# A minibinder against an SDR family oxidoreductase

The surface this binder covers is built largely from loops, with flanking helices and a little strand, and it mixes hydrophobic side chains with polar and charged groups. It belongs to a short-chain dehydrogenase/reductase (SDR) family oxidoreductase from Pseudomonadota. All structures and outcomes here are computational predictions of the interface, not laboratory measurements.

Target sequence: MKLEGKVAIITGAAQGIGAGVAREFLAEGCRVMIADIQKDKGAALAAELGGSDVCRFCECDVTRSDQVQALLDATVAAWGVIHIVVCNSGISRNGTILEISEEDFDEVIAVNLKGAFLVGRAGARWMVDNGVHGAIINMSSINAVICSPTIVPYAVSKGGLNQLTAVMALGLAPHGIRVNGVGPGSIDTELLSKIFSTDPDAMRGILSRTPMQRLGTAKEIGRICVFLASEDSSYMTGQTIYADGGRLKLAYNVPVKEQADG

Starting binder, 80 residues: GVNYDEFELMEGVEILLERVEKMKNDPEMIKKYISLVIEIIEEVDDKGNKRQFLKVLKRLLEKYDDEEAKEFYEKVKKEL

Predicted complex (target, then binder):
């Protein structure tokens, strides 16, 4: 098992991609602290995933440094060590540059960027102080690189997160700590399934931009996180790996109308 | 309640808005989307997430006169 005997903290792990990462880490012999603000859902998932010896839950708002410290303390109380931190907590607020409020902008930056900084720094501090040569993984997005007009703070936060990954990697390399990121494309989720069930044609837009002609899965993202957390990636630090079904490499042009309609 | 992760919210809301923009003269599909979005808003606990889907509902109501859905929109908006 690639993560045998390792201990990981995964934020935003009560559902979605984070829960998928937790499942794949556990399947590789890792013990996992599920962290999320969703108390009931996170606790239920931890119980489902294999019982208290291998998976536990800690309620944590990643924008609150006191709660981030409590999360680390709970993990160490449970298993005595922290080897891996996955910064996966995030939110989105939709709006164009003319519509997005300052409050929505700040909220997205606080969770997606500052939250990753707080959790990653606290984990790194613990690892350095305890001589652990660990790994930190930041969940980014293809929207760190490409974007649409309606994802203003989200795209900014993921672009910033890629640079946070790089600067943390440089500063932590002398301590044997690697820092990398994962940038998913379109992933099969409960919300997308509801939309697709209501309107099967809604998926045409996504699929027309995805050479592999399908959505990715949380398991596929989790497998990349296993790789980045394991010795298989021992010479990788500062990199963000994109898993997008080929979307980033597809030249995508807006159709050019011959004339304004008159 | 249910809360969606960042990835679901970012992409799901964008898909919904894109489809609403492309819907022309299809009141049956607009009604299906109004019902779906109301269901989602009712399921979601987080105020920020509700606000995201409320934006989608507003756009749908600009395209289709649904008095019940308008009342729901105004009620939720006041609670947020």
């Amino acid at each position: 098992m690639k993560l045998e005997g390792k201990v990981a903290i995964i934020t935003g792990a009560a559902q979605g991609i984070g829960a998928g990462v937790a499942r794949e880490f556990l399947a590789e012999g890792c013990r996992v602290m599920i962290a999320d603000i969703q108390k009931d859902k996170g606790a239920a998932l931890a119980a489902e995933l294999g019982g208290s010896d291998v998976c536990r839950f800690c309620e944590c708002d990643v924008t609150r440094s006191d709660q981030v410290q409590a999360l680390l303390d709970a993990t160490v109380a449970a298993w005595g060590v922290i080897h891996i931190v996955v910064c996966n907590s995030g939110i989105s607020r939709n709006g164009t540059i003319l519509e997005i409020s300052e409050e929505d902008f700040d909220e997205v930056i606080a969770v997606n960027l500052k939250g990753a900084f707080l959790v990653g720094r606290a984990g790194a501090r613990w690892m350095v102080d305890n001589g652990v040569h660990g790994a930190i993984i930041n969940m980014s997005s293809i929207n760190a690189v490409i974007c649409s007009p309606t994802i203003v703070p989200y795209a900014v936060s993921k672009g910033g997160l890629n640079q946070l990954t790089a600067v943390m990697a440089l500063g932590l390399a002398p301590h044997g700590i690697r820092v990398n990121g994962v940038g998913p494309g379109s992933i099969d989720t409960e919300l997308l399934s509801k939309i697709f069930s209501t309107d099967p044609d809604a998926m045409r837009g996504i699929l027309s931009r995805t050479p592999m002609q399908r959505l990715g899965t949380a398991k596929e993202i989790g497998r990349i996180c296993v790789f980045l957390a394991s010795e298989d990636s021992s010479y990788m630090t500062g990199q963000t790996i994109y898993a997008d079904g080929g979307r980033l490499k597809l030249a995508y042009n807006v159709p050019v109308k011959e004339q304004a309609d008159g | 309640g249910v809360n969606y992760d960042e990835f679901e919210l970012m992409e799901g809301v964008e898909i919904l808005l894109e489809r609403v923009e492309k819907m022309k003269n299809d009141p049956e599909m607009i009604k299906k989307y109004i019902s779906l979005v109301i269901e989602i808003i009712e399921e979601v606990d987080d105020k920020g997430n509700k606000r995201q889907f409320l934006k989608v509902l507003k756009r749908l109501l600009e395209k289709y006169d649904d008095e019940e859905a308008k009342e729901f929109y105004e009620k939720v908006k006041k609670e947020l």

Each mutant is made from the incumbent, the best design so far, and judged against it.

## The N-terminal loop and the helical contacts

Mutant 1, Y4E with L16F, ranks lower. In the binder's N-terminal loop, Y4 lies against target E190 and L191 and hydrogen-bonds to K194, whereas glutamate only grazes target Q15, Q38 and K41. In helix 1, F16 meets target I195 as leucine does, so the lost aromatic ring at position 4 is the likelier cause.

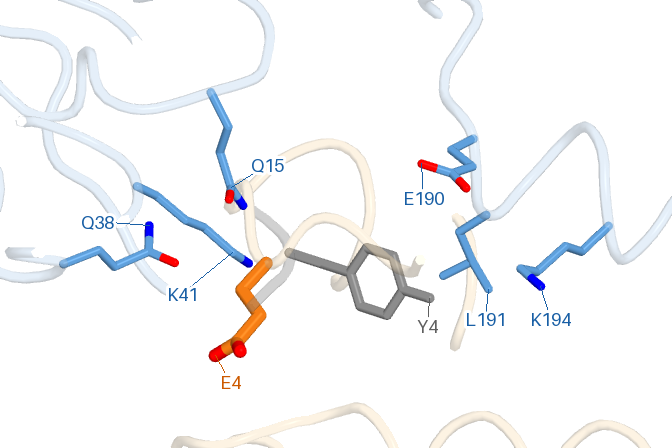
Y4E near target E190, L191 and K194, with the old side chain gray, the new one orange and target residues blue. Throughout, dashed lines are the polar contacts of just the one model drawn; a bond that most other predictions lack is treated as absent in the text.

Mutant 2 pairs E8R with N49S and gives a predicted loss. E8, in helix 1, hydrogen-bonds to the backbone of target E190 and L191; arginine reaches the backbone of target G185 instead. Backbone NH groups suit a carboxylate, which arginine cannot mimic. Binder position 49 skims target R93 either way.

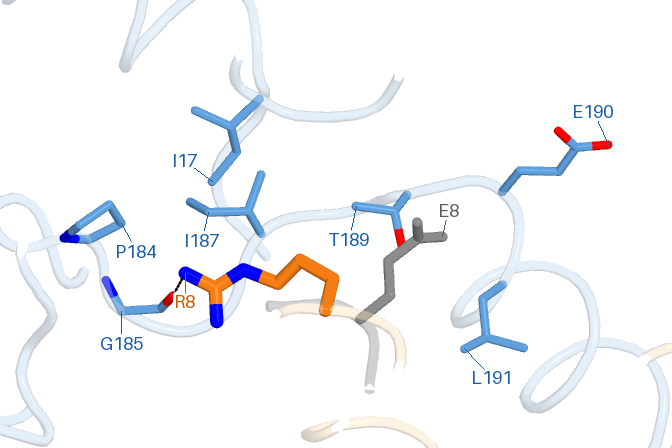
E8R with target G185, T189, E190 and L191.

Mutant 3, N49I with K55T in helix 3, leaves the ranking about level. Isoleucine stays as marginal to target R93 as asparagine, and threonine gives up lysine's hydrogen bond to the backbone of target N94. That bond appears dispensable in this background, and the incumbent stays.

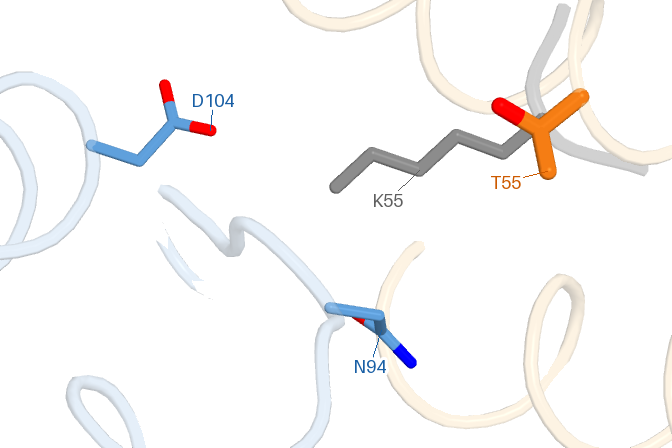
K55T beside target N94 and D104.

Mutant 4, L16M with Q52E, is predicted to bind better and becomes the incumbent. Methionine keeps the contact with target I195. E52, in helix 3, still rests on target R93 and bonds to the N94 backbone. Its charge may suit the arginine, but it also sits near the like charge of target D104, and the contacts do not clearly explain the gain.

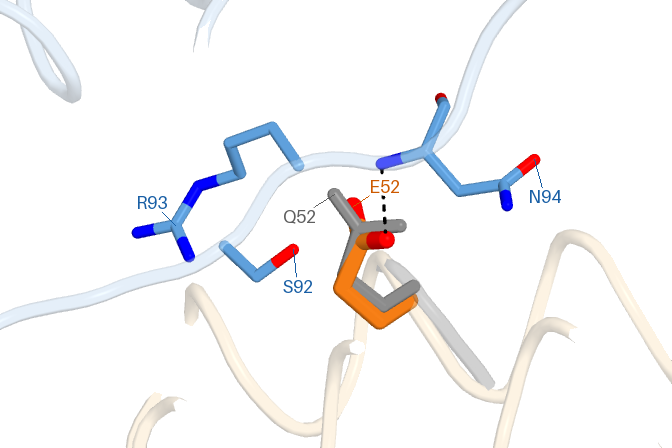
Q52E beside target S92, R93 and N94.

## The target-facing side of helix 1

Mutant 5 combines M10F and E14G, and it ranks lower. Phenylalanine keeps methionine's contacts with target N143, I151 and Y154 but loses S92. Glycine removes glutamate's hydrogen bonds to target S148 and T150 and tends to destabilize helices, so it plausibly contributes.

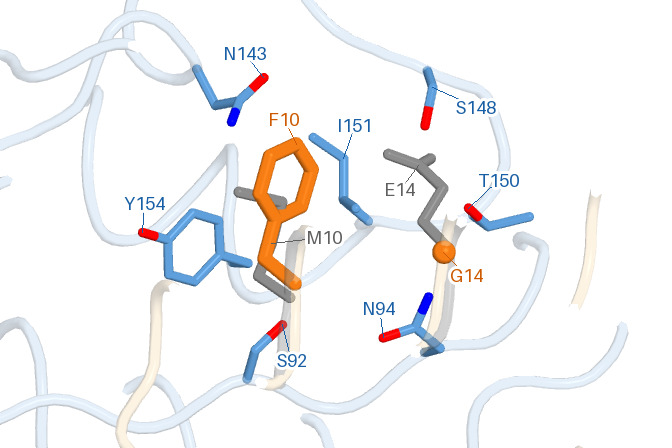
M10F and E14G with target S148, T150, I151 and Y154.

For mutant 6, L9M with M10A, the result is a predicted gain, and both mutations are carried forward. M9 only brushes the target, as leucine does. A10 keeps target Y154 alone of methionine's partners, while binder I15 picks up target F196 and binder L17 picks up T150. A smaller residue at 10 may let the helix settle differently, though neither mutation is tested alone.

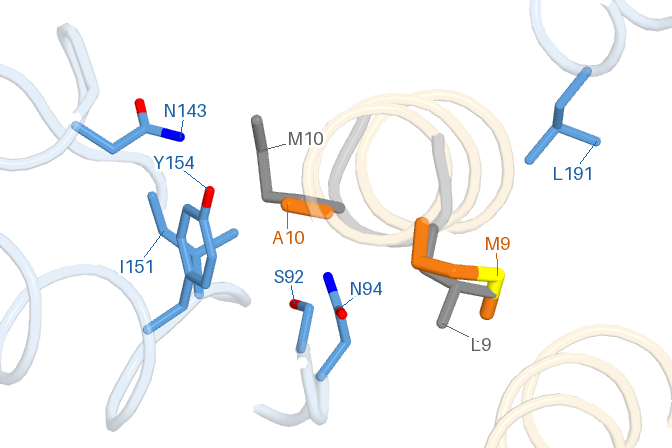
L9M and M10A with target S92, N94, I151 and Y154.

Mutant 7, F7S with L36Y, ranks far lower. F7 nestles against target I17, M139 and P184, and serine is too short to take its place. In helix 2, Y36 adds hydrogen bonds to the backbone of target K194 and I195, but neighbouring binder M29 loses target T198 and D199. An emptied pocket and a bulkier helix 2 could both matter.

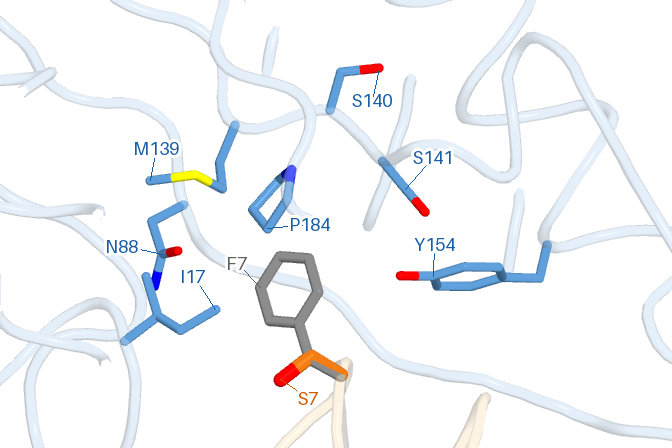
F7S among target I17, M139, Y154 and P184.

Mutant 8, I15V with K55E, is predicted to bind worse. The shorter valine keeps target I206 but no longer reaches F196. In this incumbent K55 forms a salt bridge with target D104 as well as its bond to N94. Glutamate makes neither and carries the same charge as D104.

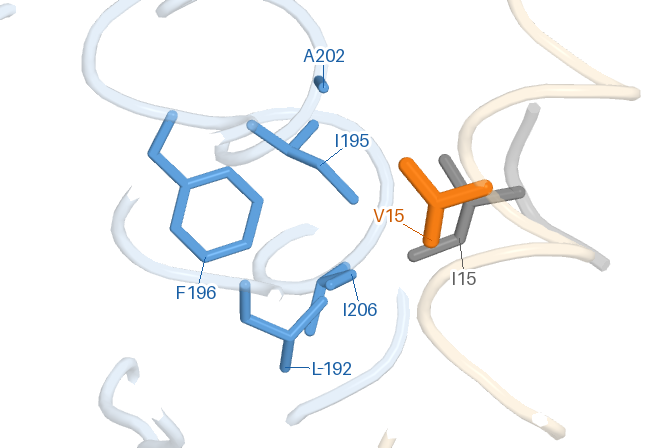
I15V with target I195, F196 and I206.

Mutant 9 brings together E6A, F7H and E14D, ranks higher and takes over as incumbent. A6 stays against target G90 and I91 while shedding glutamate's polar bonds to G90, Y154 and K158, perhaps sparing the cost of burying a charge. H7 keeps a ring against target I17 and P184, trades M139 for I187 and hydrogen-bonds to the G185 backbone. D14 bonds to both target S148 and T150, where this background's glutamate reaches only S148. The backbone of binder A10 also gains a bond to target N94. The credit cannot be divided among the three.

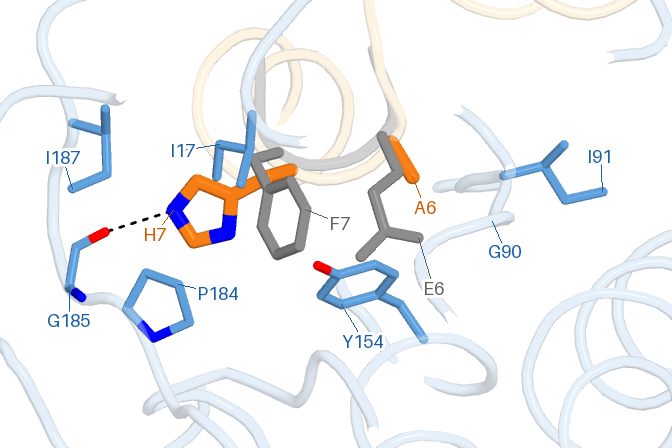
E6A and F7H with target I17, G90, I91, P184 and G185.

With D5N and E8D, mutant 10 shows a predicted loss. Loop residue D5 lies on target G16 and bonds to the I17 backbone, while neutral asparagine makes only glancing contact. D8 holds target T189 but loses the bond to the L191 backbone. Charge at 5 and reach at 8 both seem useful.

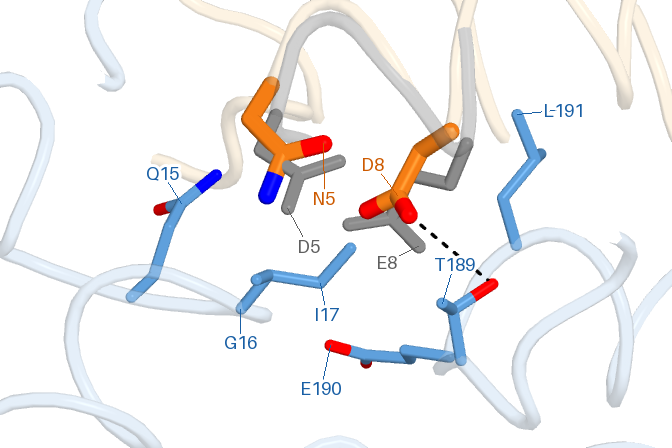
D5N and E8D with target G16, I17, T189 and L191.

## Helix 1 and the flanking helices

Mutant 11, E11S with K55Y, falls below the incumbent in the ranking. E11 hydrogen-bonds to target S186 and pairs with R247, whereas serine scarcely reaches target L192. Y55 finds target G95 and E99 but abandons N94 and D104. The new contacts apparently do not repay the lost salt bridges.

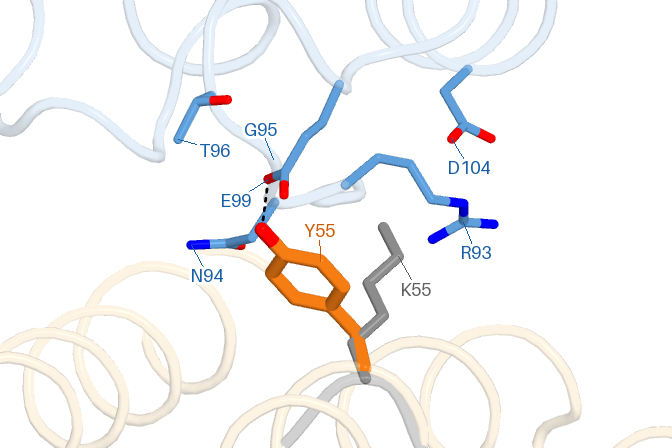
K55Y with target N94, G95, E99 and D104.

Mutant 12, M9Q with D14E, is predicted to bind worse. Q9 adds a hydrogen bond to the backbone of target S92, but E14 loses target T150, and binder A10 loses its bond to target N94. This is consistent with the shorter acid fitting position 14 better, although the glutamine could also be responsible.

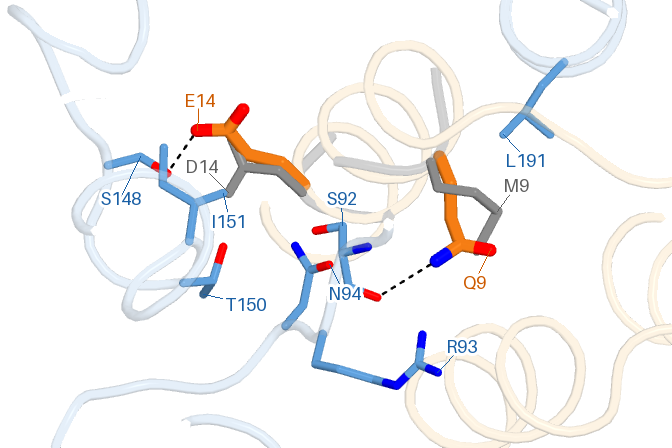
M9Q and D14E with target S92, N94, S148 and T150.

Mutant 13 carries L17G and G48Y and ranks lower. Glycine removes binder L17's contact with target T150 and may loosen helix 1. In helix 3, Y48 settles against target R93, which glycine hardly meets, but this does not appear to compensate.

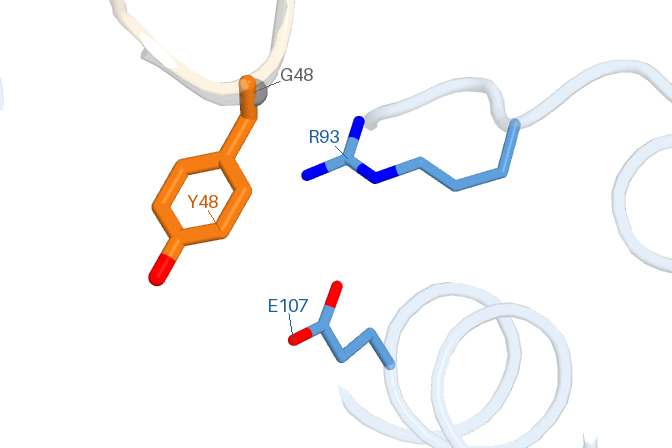
G48Y beside target R93 and E107.

Mutant 14, A6T with Y33K, produces a large predicted loss. T6 keeps target G90 and I91 and adds a bond to the I91 backbone. In helix 2, K33 replaces tyrosine's hydrogen bond to target D199 with a salt bridge, while binder M29 loses target D199 and binder L36 loses I195. The contacts do little to explain so large a drop; a branched residue may fit position 6 poorly, or the aromatic ring may support helix 2.

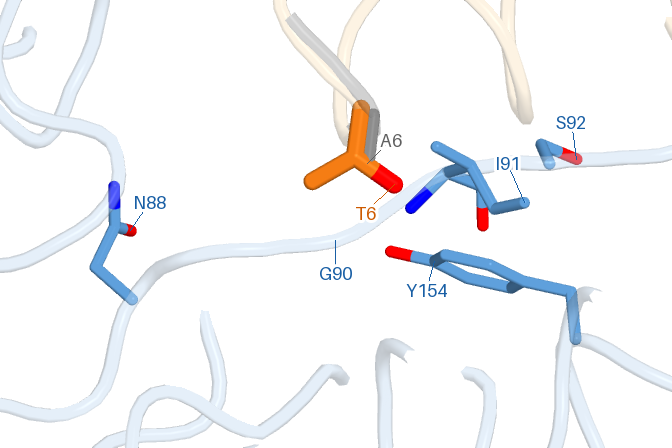
A6T with target G90, I91, S92 and Y154.

Mutant 15, with E11K, L36N and E43R, is predicted to bind worse. K11 retains only target L192, losing S186 and R247. N36 hydrogen-bonds to target T198 but leaves K194 and I195, and R43 loses helix 2's salt bridge to target K194. Both charge reversals remove an acid that faces a basic target residue, a likely cost.

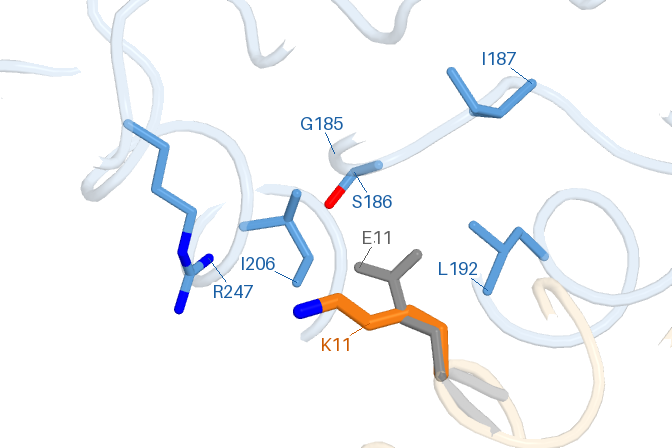
E11K with target S186, L192 and R247.

## What the target wants

The best design is mutant 9, carrying E6A, F7H, L9M, M10A, E14D, L16M and Q52E. It ranks far higher than the start, and its interface is predicted with confidence.

Final binder: GVNYDAHEMAEGVDIMLERVEKMKNDPEMIKKYISLVIEIIEEVDDKGNKREFLKVLKRLLEKYDDEEAKEFYEKVKKEL

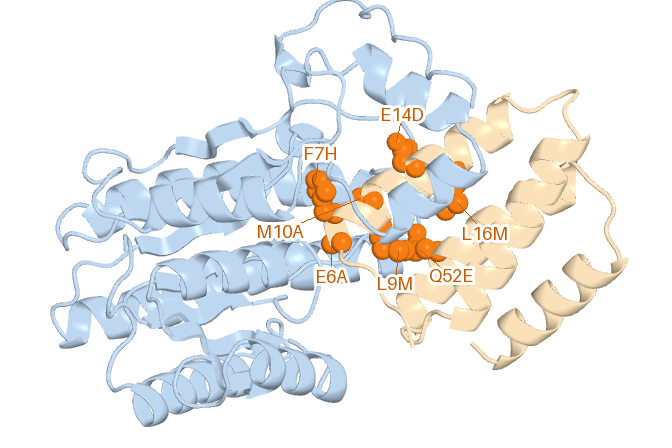
The final complex, with the target pale blue, the binder pale orange and side chains that differ from the start as orange spheres.

Because mutations come in groups, the preferences at single positions are inferences. The predictions favor an interface carried by the N-terminal loop and helix 1. Binder position 4 prefers tyrosine against target L191 and K194, and position 7 a ring against target I17 and P184, with histidine also bonding to G185. Alanine suits positions 6 and 10. Acids are favored at binder D5 and E8 for the target backbone, E11 for target S186 and R247, D14 for target S148 and T150, and E43 for target K194.

The predictions also favor hydrophobic binder residues I15, M16, L17 and L36 against target F196, I195 and T150, with Y33 on target D199. In helix 3, they favor E52 beside target R93 and, in that background, K55 beside target D104. They disfavor reversing these charges, removing the rings, shortening E8 or I15, and placing glycine at 14 or 17. An extra hydrogen bond is not enough to justify a mutation, since Y36, Q9 and T6 each add such bonding in mutants that rank lower.